The target is a LysR family transcriptional regulator from Microbacterium.

Target sequence: MPITLSTLQTFVAVVEHGSVIGASRACGYSPAAVSRQMSSLSLSLGVTLFVPQGRSIRPSEKALLLAARARVLLQEAESFDAYARALPGRLDDEGR

Starting antibody Fv, numbered sequentially along each chain: VH: QVQLQQSGAELVKPGASVKLSCKASGYTSKVFYINWVRQRPEQGLEWIGWILTGDGLIQYNEKFKGKATLTTDTSSSTAYMQLSRLTSEDSAVYFCARGPGLIIAAYWGQGTLVTVSA VL: DIVMTQSPATLSVTPGDRVSLSCRASQSVSDKLHWYQQKSHESPRLLIKYADQLESGIPSRFSGSGSGSDFTLSINSVEPEDVGVYYCQNDRLVPITFGAGTKLELK

This is the structural model for those sequences.
């Protein structure tokens, strides 16, 4: 199953907040849904992404490497959206 | 405890290059972000870019591409920033910073003053 | 670029006052907004992360609120040691940007 941008957004949020609950607030998914997304992503990639730290979690070193790239991908997706939304105006101006 | 030790003050002439260093200690992980931030006299903070120590991934502020070059030496836990073709507009304090998260800067170096004088 | 607009530029206070500092983003940064304090001749210090999460070791008189594009840093009883410049930081999109700062000074 291909990795979705939604899963990458959730993944980055978990890394940045250091918690499933913090990511749940940031992304608007339930904590259970966030946990399932992270388990599915971990299995799909074949890597351990998070390890327990007391009552919280911390990202593995591989998760930190992956999260940096996920952040770049998400920024490019946002750039694509901005470009696409500008096209109707440009086409209206040029192709009328 | 986490510490970032920056190299000493630099006095250089216009057109020169300088390489600043930021040595990290007290960390348990080999993978973390080092951000570089400029503060010109009587002015606020400008983000230059970050470098990921584990594999050297970099993201620059476009404003600083061609001016700043970020590198790391994992064997010495040191991050570097080279500033090229300096002008008086580059005179500033340069900070390195790292946090427990990806980009949040909870730990700051003491800053390195760079003075570009004719 | 996301422009961070801080107001007021300068805030003169008396110890014990409750104060609020405003930060507005030119577009949504969701909760990816951080606050720093910089005292004279010092490095910045992280106060609040993700809009409302108090950093470890920061006095409880500091608090943050807001989301999206409007954010507030509050100090519920200002102390003399709180003098300095306060910056908000966008952490949603590159380039990472800071506001111009609010200078907090004693009357």
């Amino acid at each position: 199953m291909p990795i979705t941008l939604s899963t990458l957004q959730t993944f980055v949020a978990v890394v940045e907040h250091g918690s499933v609950i913090g990511a749940s607030r940031a992304c608007g998914y339930s904590p259970a849904a966030v946990s399932r997304q992270m388990s599915s992503l971990s299995l799909s990639l074949g890597v351990t992404l998070f390890v327990p730290q007391g009552r919280s979690i911390r990202p593995s070193e591989k998760a930190l490497l992956l999260a940096a790239r996920a952040r770049v991908l998400l920024q490019e997706a946002e750039s694509f959206d901005a470009y696409a939304r500008a096209l109707p105006g440009r086409l209206d101006d040029e192709g009328r | 405890q986490v510490q970032l030790q920056q190299s000493g003050a630099e006095l250089v002439k216009p057109g020169a290059s300088v390489k600043l260093s930021c040595k990290a200690s007290g960390y348990t992980s080999k993978v973390f972000y080092i951000n570089w931030v400029r503060q010109r006299p009587e002015q606020g903070l400008e983000w230059i870019g970050w470098i990921l120590t584990g594999d050297g991934l970099i993201q620059y502020n476009e404003k600083f591409k061609g001016k700043a070059t970020l590198t790391t030496d994992t064997s010495s836990s040191t991050a570097y920033m080279q500033l090229s073709r300096l002008t008086s507009e580059d005179s500033a304090v340069y900070f390195c910073a790292r946090g427990p998260g990806l980009i949040i800067a909870a730990y700051w170096g003491q800053g390195t003053l760079v003075t570009v004088s004719a | 670029d996301i422009v961070m607009t801080q107001s007021p530029a300068t805030l003169s206070v008396t110890p014990g006052d409750r104060v609020s500092l405003s930060c507005r983003a030119s577009q949504s940064v969701s909760d990816k907004l951080h606050w720093y304090q910089q005292k004279s001749h010092e490095s910045p210090r992280l106060l609040i992360k993700y809009a409302d999460q108090l950093e470890s070791g920061i006095p409880s008189r500091f608090s943050g609120s807001g989301s999206g594009s409007d954010f507030t840093l509050s100090i519920n009883s200002v102390e003399p040691e709180d003098v300095g410049v306060y910056y908000c930081q966008n952490d949603r999109l590159v380039p990472i940007t800071f506001g111009a700062g609010t200078k907090l000074e004693l009357k």

All structures and effects here come from comparing predicted complexes, and none has been measured.

What happens when heavy-chain tyrosine 33 goes to glutamate and leucine 52 to aspartate in the starting template?

Result: The variant is predicted to bind far more weakly. Both original residues rest against target Ala68, and heavy-chain Leu52 also meets target Leu65. The variant cannot be placed reliably, perhaps because two carboxylates suit this nonpolar patch poorly.

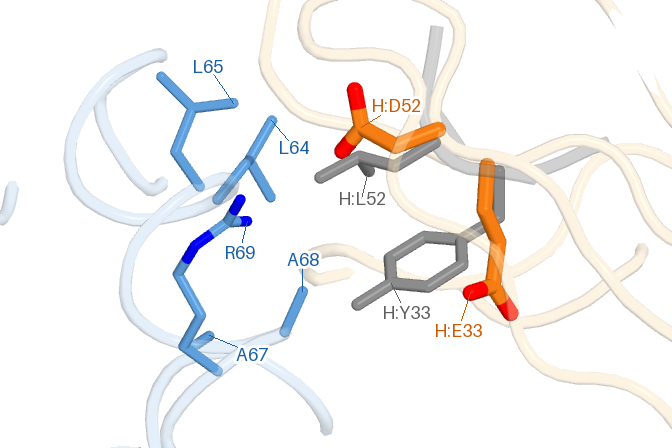
Heavy-chain tyrosine 33 to glutamate and leucine 52 to aspartate, overlaid on the template's pose, with old side chains gray, new ones orange and target Leu64, Leu65, Ala67, Ala68 and Arg69 blue. Here and below, any dashes link polar atoms that lie close in one sampled model; only those that persist from model to model count as bonds in the text.

What about heavy-chain lysine 30 to proline with aspartate 55 to asparagine?

Result: The pair is computed to be strongly unfavorable. In the template, the heavy-chain Lys30 backbone hydrogen-bonds to target Glu61, while heavy-chain Asp55 touches target Leu65 and forms a salt bridge with Arg69. Asparagine removes that charge and proline restricts the backbone; either could explain why no dependable complex emerges.

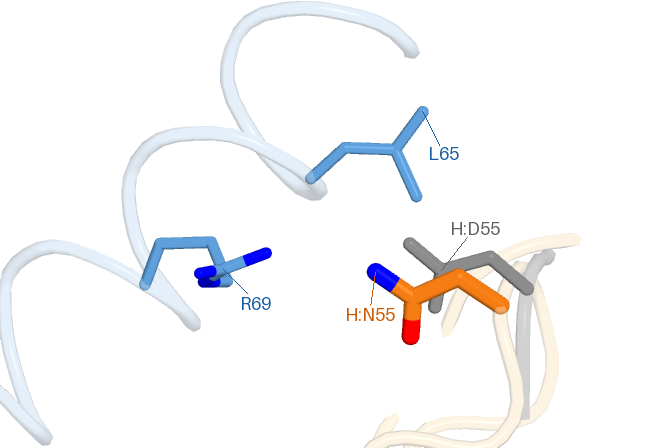
Heavy-chain aspartate 55 to asparagine, beside target Leu65 and Arg69.

How does heavy-chain leucine 57 to aspartate fare with light-chain aspartate 31 to serine?

Result: Much weaker binding is predicted. Heavy-chain Leu57 lies against target Ala68 and Arg69, whereas light-chain Asp31 only grazes target Ala26. Losing the leucine seems the likelier cause, though the variant's placement is too uncertain to tell.

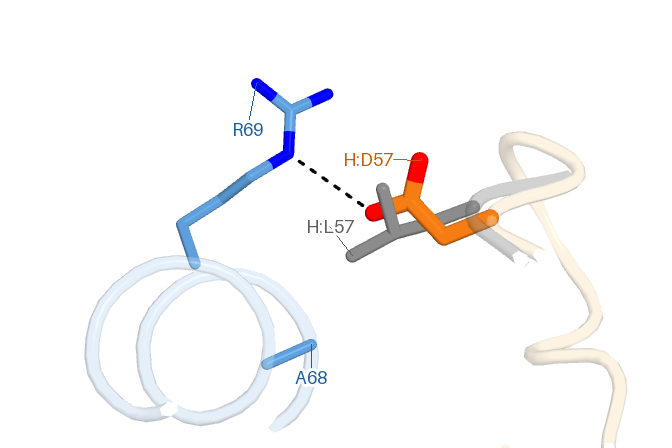
Heavy-chain leucine 57 to aspartate, beside target Ala68 and Arg69.

What follows from light-chain leucine 93 to alanine and isoleucine 96 to valine?

Result: Predicted binding is about the same, and the template stays. Alanine gives up the leucine's contact with target Glu78, and neither residue at light-chain 96 steadily touches the target. Heavy-chain Tyr33 gains a hydrogen bond to the target Ala68 backbone.

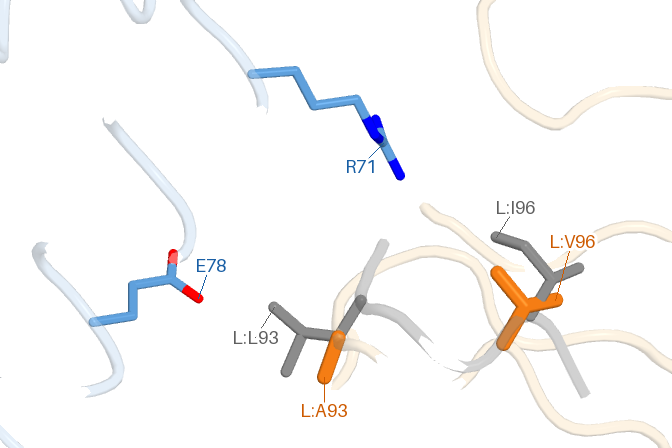
Light-chain leucine 93 to alanine and isoleucine 96 to valine, with target Arg71 and Glu78.

What do heavy-chain proline 100 to tyrosine and glycine 101 to proline do?

Result: This variant is predicted to bind more tightly and becomes the template. Neither CDR-H3 position had a lasting contact; now the tyrosine meets target Leu64 and the new proline meets target Val15. Covering these nonpolar side chains probably helps, though the two contributions cannot be separated.

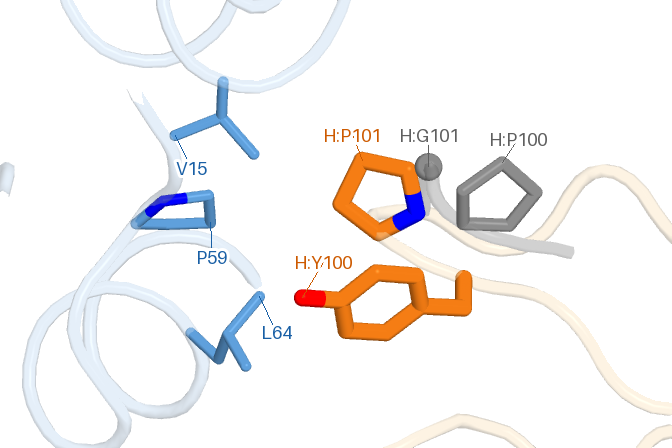
Heavy-chain proline 100 to tyrosine and glycine 101 to proline, with target Val15, Pro59 and Leu64.

And heavy-chain serine 29 to threonine with valine 31 to aspartate?

Result: The computed effect is very unfavorable. Heavy-chain position 29 skims target Glu61 and Leu64 either way. The valine nestles against target Glu61, Leu64 and Leu65, but aspartate keeps only the Leu65 packing and likely repels Glu61. The heavy-chain Lys30 backbone bond to that glutamate also disappears.

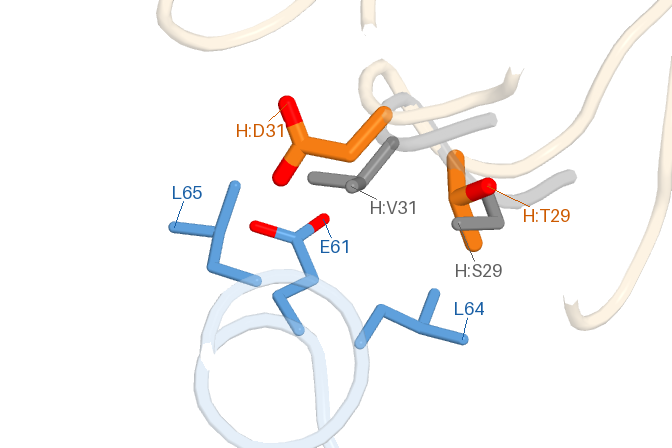
Heavy-chain serine 29 to threonine and valine 31 to aspartate, with target Glu61, Leu64 and Leu65.

What if heavy-chain leucine 57 and light-chain leucine 93 both go to glutamate?

Result: Binding is predicted to be far weaker. Heavy-chain Glu57 only brushes target Ala68, Arg69 and Val72, suggesting that a nearby opposite charge cannot replace leucine's packing. Heavy-chain Leu52 loses target Ala68, and heavy-chain Gln59 loses its hydrogen bond to target Gln75. Light-chain Glu93 meets that glutamine instead of target Glu78.

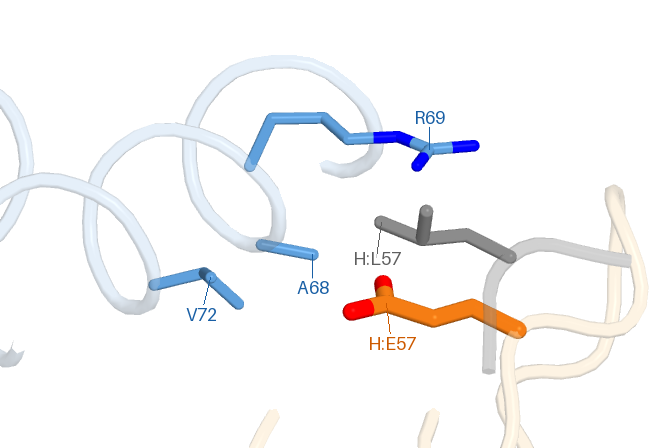
Heavy-chain leucine 57 to glutamate, with target Ala68, Arg69 and Val72.

How do heavy-chain lysine 30 to threonine and leucine 102 to serine compare with the template?

Result: They are computed to be favorable, and both are carried forward. Threonine hydrogen-bonds to target Glu61, where lysine used its backbone. Serine keeps the leucine's contact with target Glu16 but not Val15, and heavy-chain Pro101 now reaches target Glu16 too. Small hydroxyl side chains may suit these acidic neighbors.

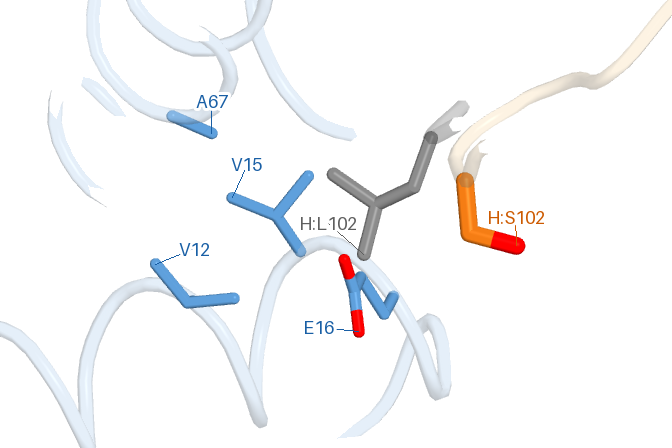
Heavy-chain leucine 102 to serine, with target Val12, Val15, Glu16 and Ala67.

What comes of heavy-chain tyrosine 100 to glutamine with proline 101 to isoleucine?

Result: The variant is predicted to bind much more weakly. Glutamine scarcely reaches target Leu64, where the tyrosine rested, although isoleucine adds that residue to proline's contacts with target Val15 and Glu16. Losing the aromatic ring, the proline's rigidity or both may be responsible.

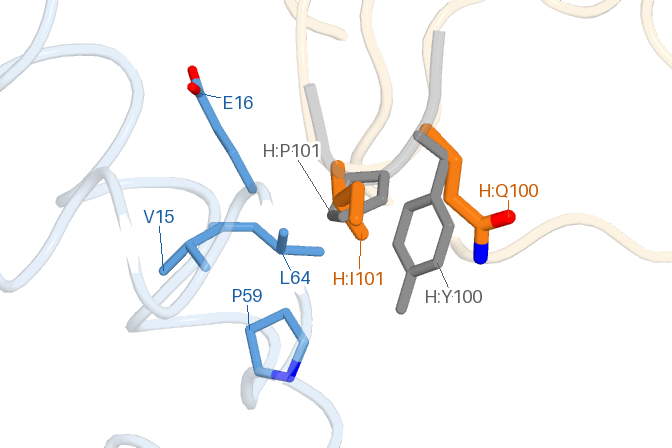
Heavy-chain tyrosine 100 to glutamine and proline 101 to isoleucine, with target Val15, Glu16, Pro59 and Leu64.

What about heavy-chain leucine 52 to phenylalanine and proline 101 to valine?

Result: This combination is computed to be unfavorable. Both positions keep their partners, with phenylalanine adding target Leu64 and valine adding target Pro59. However, heavy-chain Thr30 loses its bond to target Glu61 and heavy-chain Val31 leaves target Leu65, so the added bulk may disturb the neighboring fit.

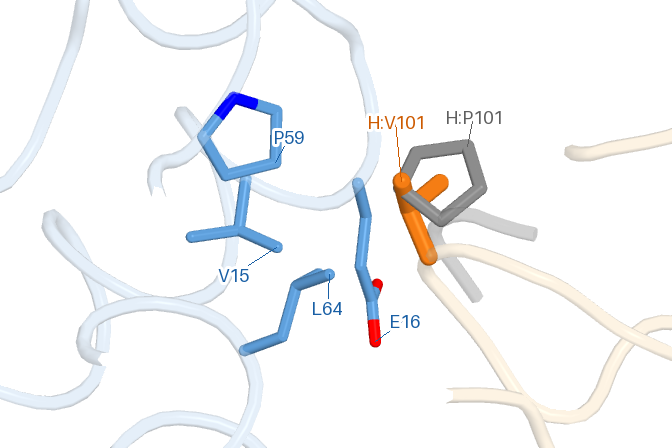
Heavy-chain proline 101 to valine, with target Val15, Glu16, Pro59 and Leu64.

What happens when heavy-chain tyrosine 100 and light-chain tyrosine 50 both go to phenylalanine?

Result: The mutations are computed to be roughly neutral and are not kept. Heavy-chain Phe100 still covers target Leu64. Light-chain Phe50 stays against target His17 and trades a hydrogen bond with Glu16 for packing. The rings appear to matter more than their hydroxyls.

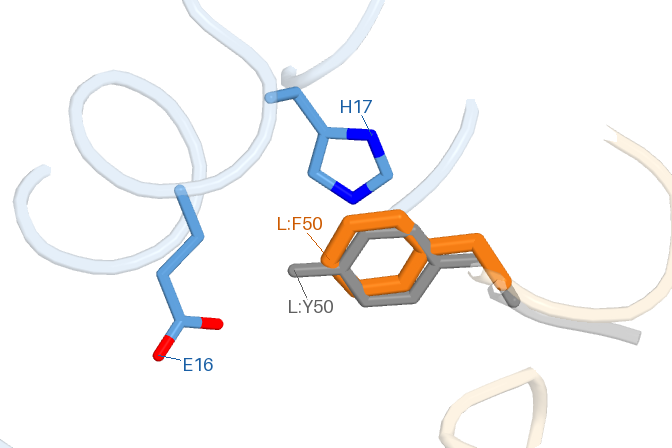
Light-chain tyrosine 50 to phenylalanine, beside target Glu16 and His17.

How does heavy-chain tyrosine 33 to phenylalanine fare with leucine 57 to arginine?

Result: Far weaker binding is predicted. Phenylalanine preserves the contact with target Ala68, but arginine loses leucine's hold there and brings positive charge beside target Arg69. The salt bridge from heavy-chain Asp55 vanishes, as does heavy-chain Trp50's contact with target Val72. Repulsion and poorer packing are plausible causes.

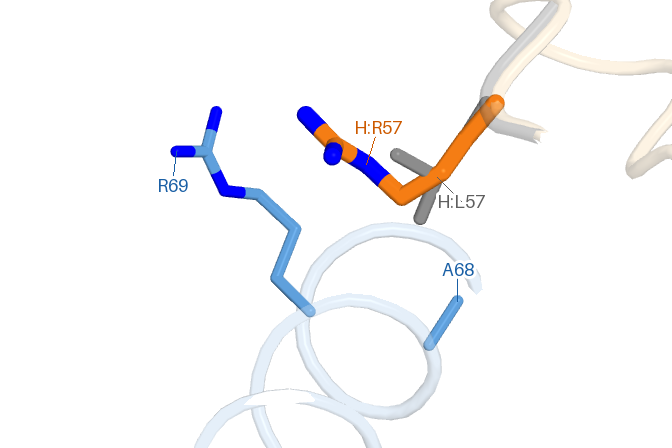
Heavy-chain leucine 57 to arginine, beside target Ala68 and Arg69.

And heavy-chain proline 101 to isoleucine with light-chain leucine 93 to phenylalanine?

Result: This variant is predicted to bind more weakly. Isoleucine retains proline's contacts with target Val15 and Glu16, while phenylalanine hardly meets the leucine's partner, target Glu78. Light-chain Asp91 loses its backbone bond to target Arg71. These changes single out no cause.

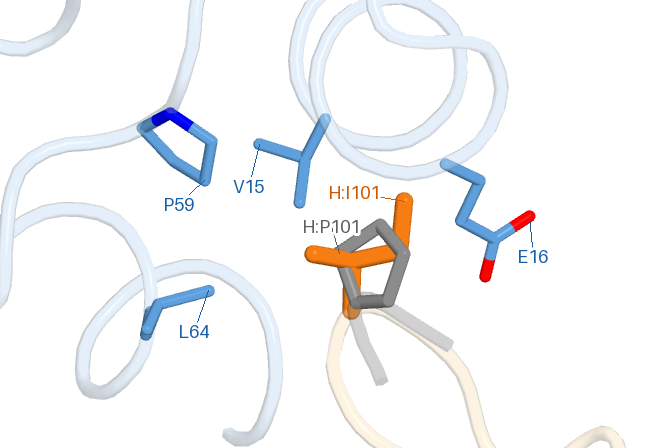
Heavy-chain proline 101 to isoleucine, with target Val15, Glu16, Pro59 and Leu64.

What do heavy-chain isoleucine 103 to proline and light-chain arginine 92 to leucine do?

Result: The pair is computed to be favorable and enters the template. Proline sits against target Arg71 as isoleucine did, and leucine replaces a salt bridge to target Glu78 with packing. Target Arg71 loses its backbone bond from light-chain Asp91, but is also freed of the nearby positive charge of light-chain Lys32. That relief, or a stiffer loop, may account for the gain.

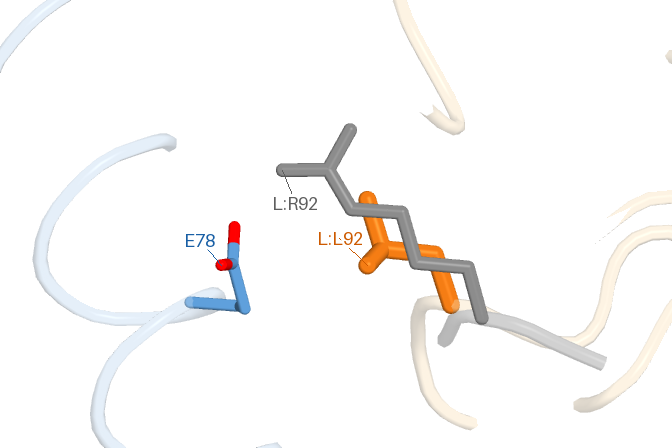
Light-chain arginine 92 to leucine, beside target Glu78.

What follows from heavy-chain proline 101 to isoleucine with light-chain glutamine 53 to histidine?

Result: Predicted binding is much weaker. Light-chain position 53 only grazes target His17 in either form. Isoleucine adds contact with target Leu64 and a backbone bond to Arg71, yet light-chain Asp91 loses its salt bridge to that arginine. Every replacement of this proline accompanies weaker predicted binding, suggesting that it shapes the loop, although none was tested alone.

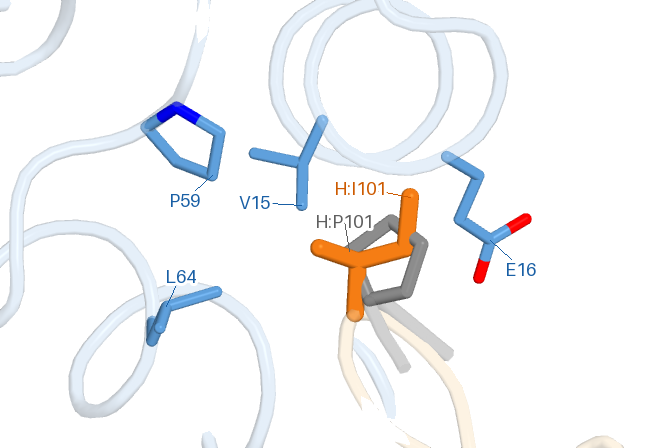
Heavy-chain proline 101 to isoleucine, near target Val15, Glu16, Pro59 and Leu64.

The best design overall carries heavy-chain Thr30, Tyr100, Pro101, Ser102 and Pro103 with light-chain Leu92. It is predicted to bind far more tightly than the start, through a confidently modelled interface.

Its sequence: VH: QVQLQQSGAELVKPGASVKLSCKASGYTSTVFYINWVRQRPEQGLEWIGWILTGDGLIQYNEKFKGKATLTTDTSSSTAYMQLSRLTSEDSAVYFCARGYPSPIAAYWGQGTLVTVSA VL: DIVMTQSPATLSVTPGDRVSLSCRASQSVSDKLHWYQQKSHESPRLLIKYADQLESGIPSRFSGSGSGSDFTLSINSVEPEDVGVYYCQNDLLVPITFGAGTKLELK

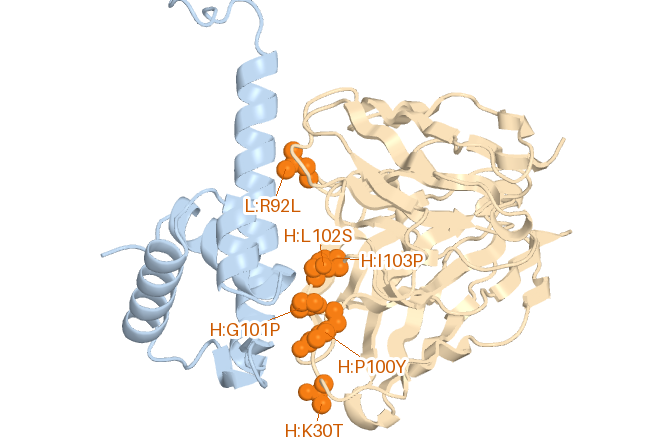
The final complex, with the target pale blue, the antibody pale orange and side chains that differ from the start as orange spheres.

What does this target want from a binder? The predictions favor nonpolar cover for target Leu64, Leu65, Ala68 and Val72, supplied by heavy-chain Val31, Trp50, Leu52, Leu57 and aromatic rings at 33 and 100. They favor heavy-chain prolines at 101 and 103, against target Val15 and Arg71, and small hydroxyl residues at heavy-chain 30 and 102, beside target Glu61 and Glu16. An aromatic ring at light-chain 50 suits target His17, and light-chain Leu92 suits target Glu78. Heavy-chain Asp55 and light-chain Asp91 pair with target Arg69 and Arg71, while heavy-chain Gln59 hydrogen-bonds to target Gln75.

With the caveat that all mutations came in pairs, the predictions argue against acids at heavy-chain 31, 33 and 52, either charge at heavy-chain 57, and replacing heavy-chain Pro101, even with a residue that touches more of the target.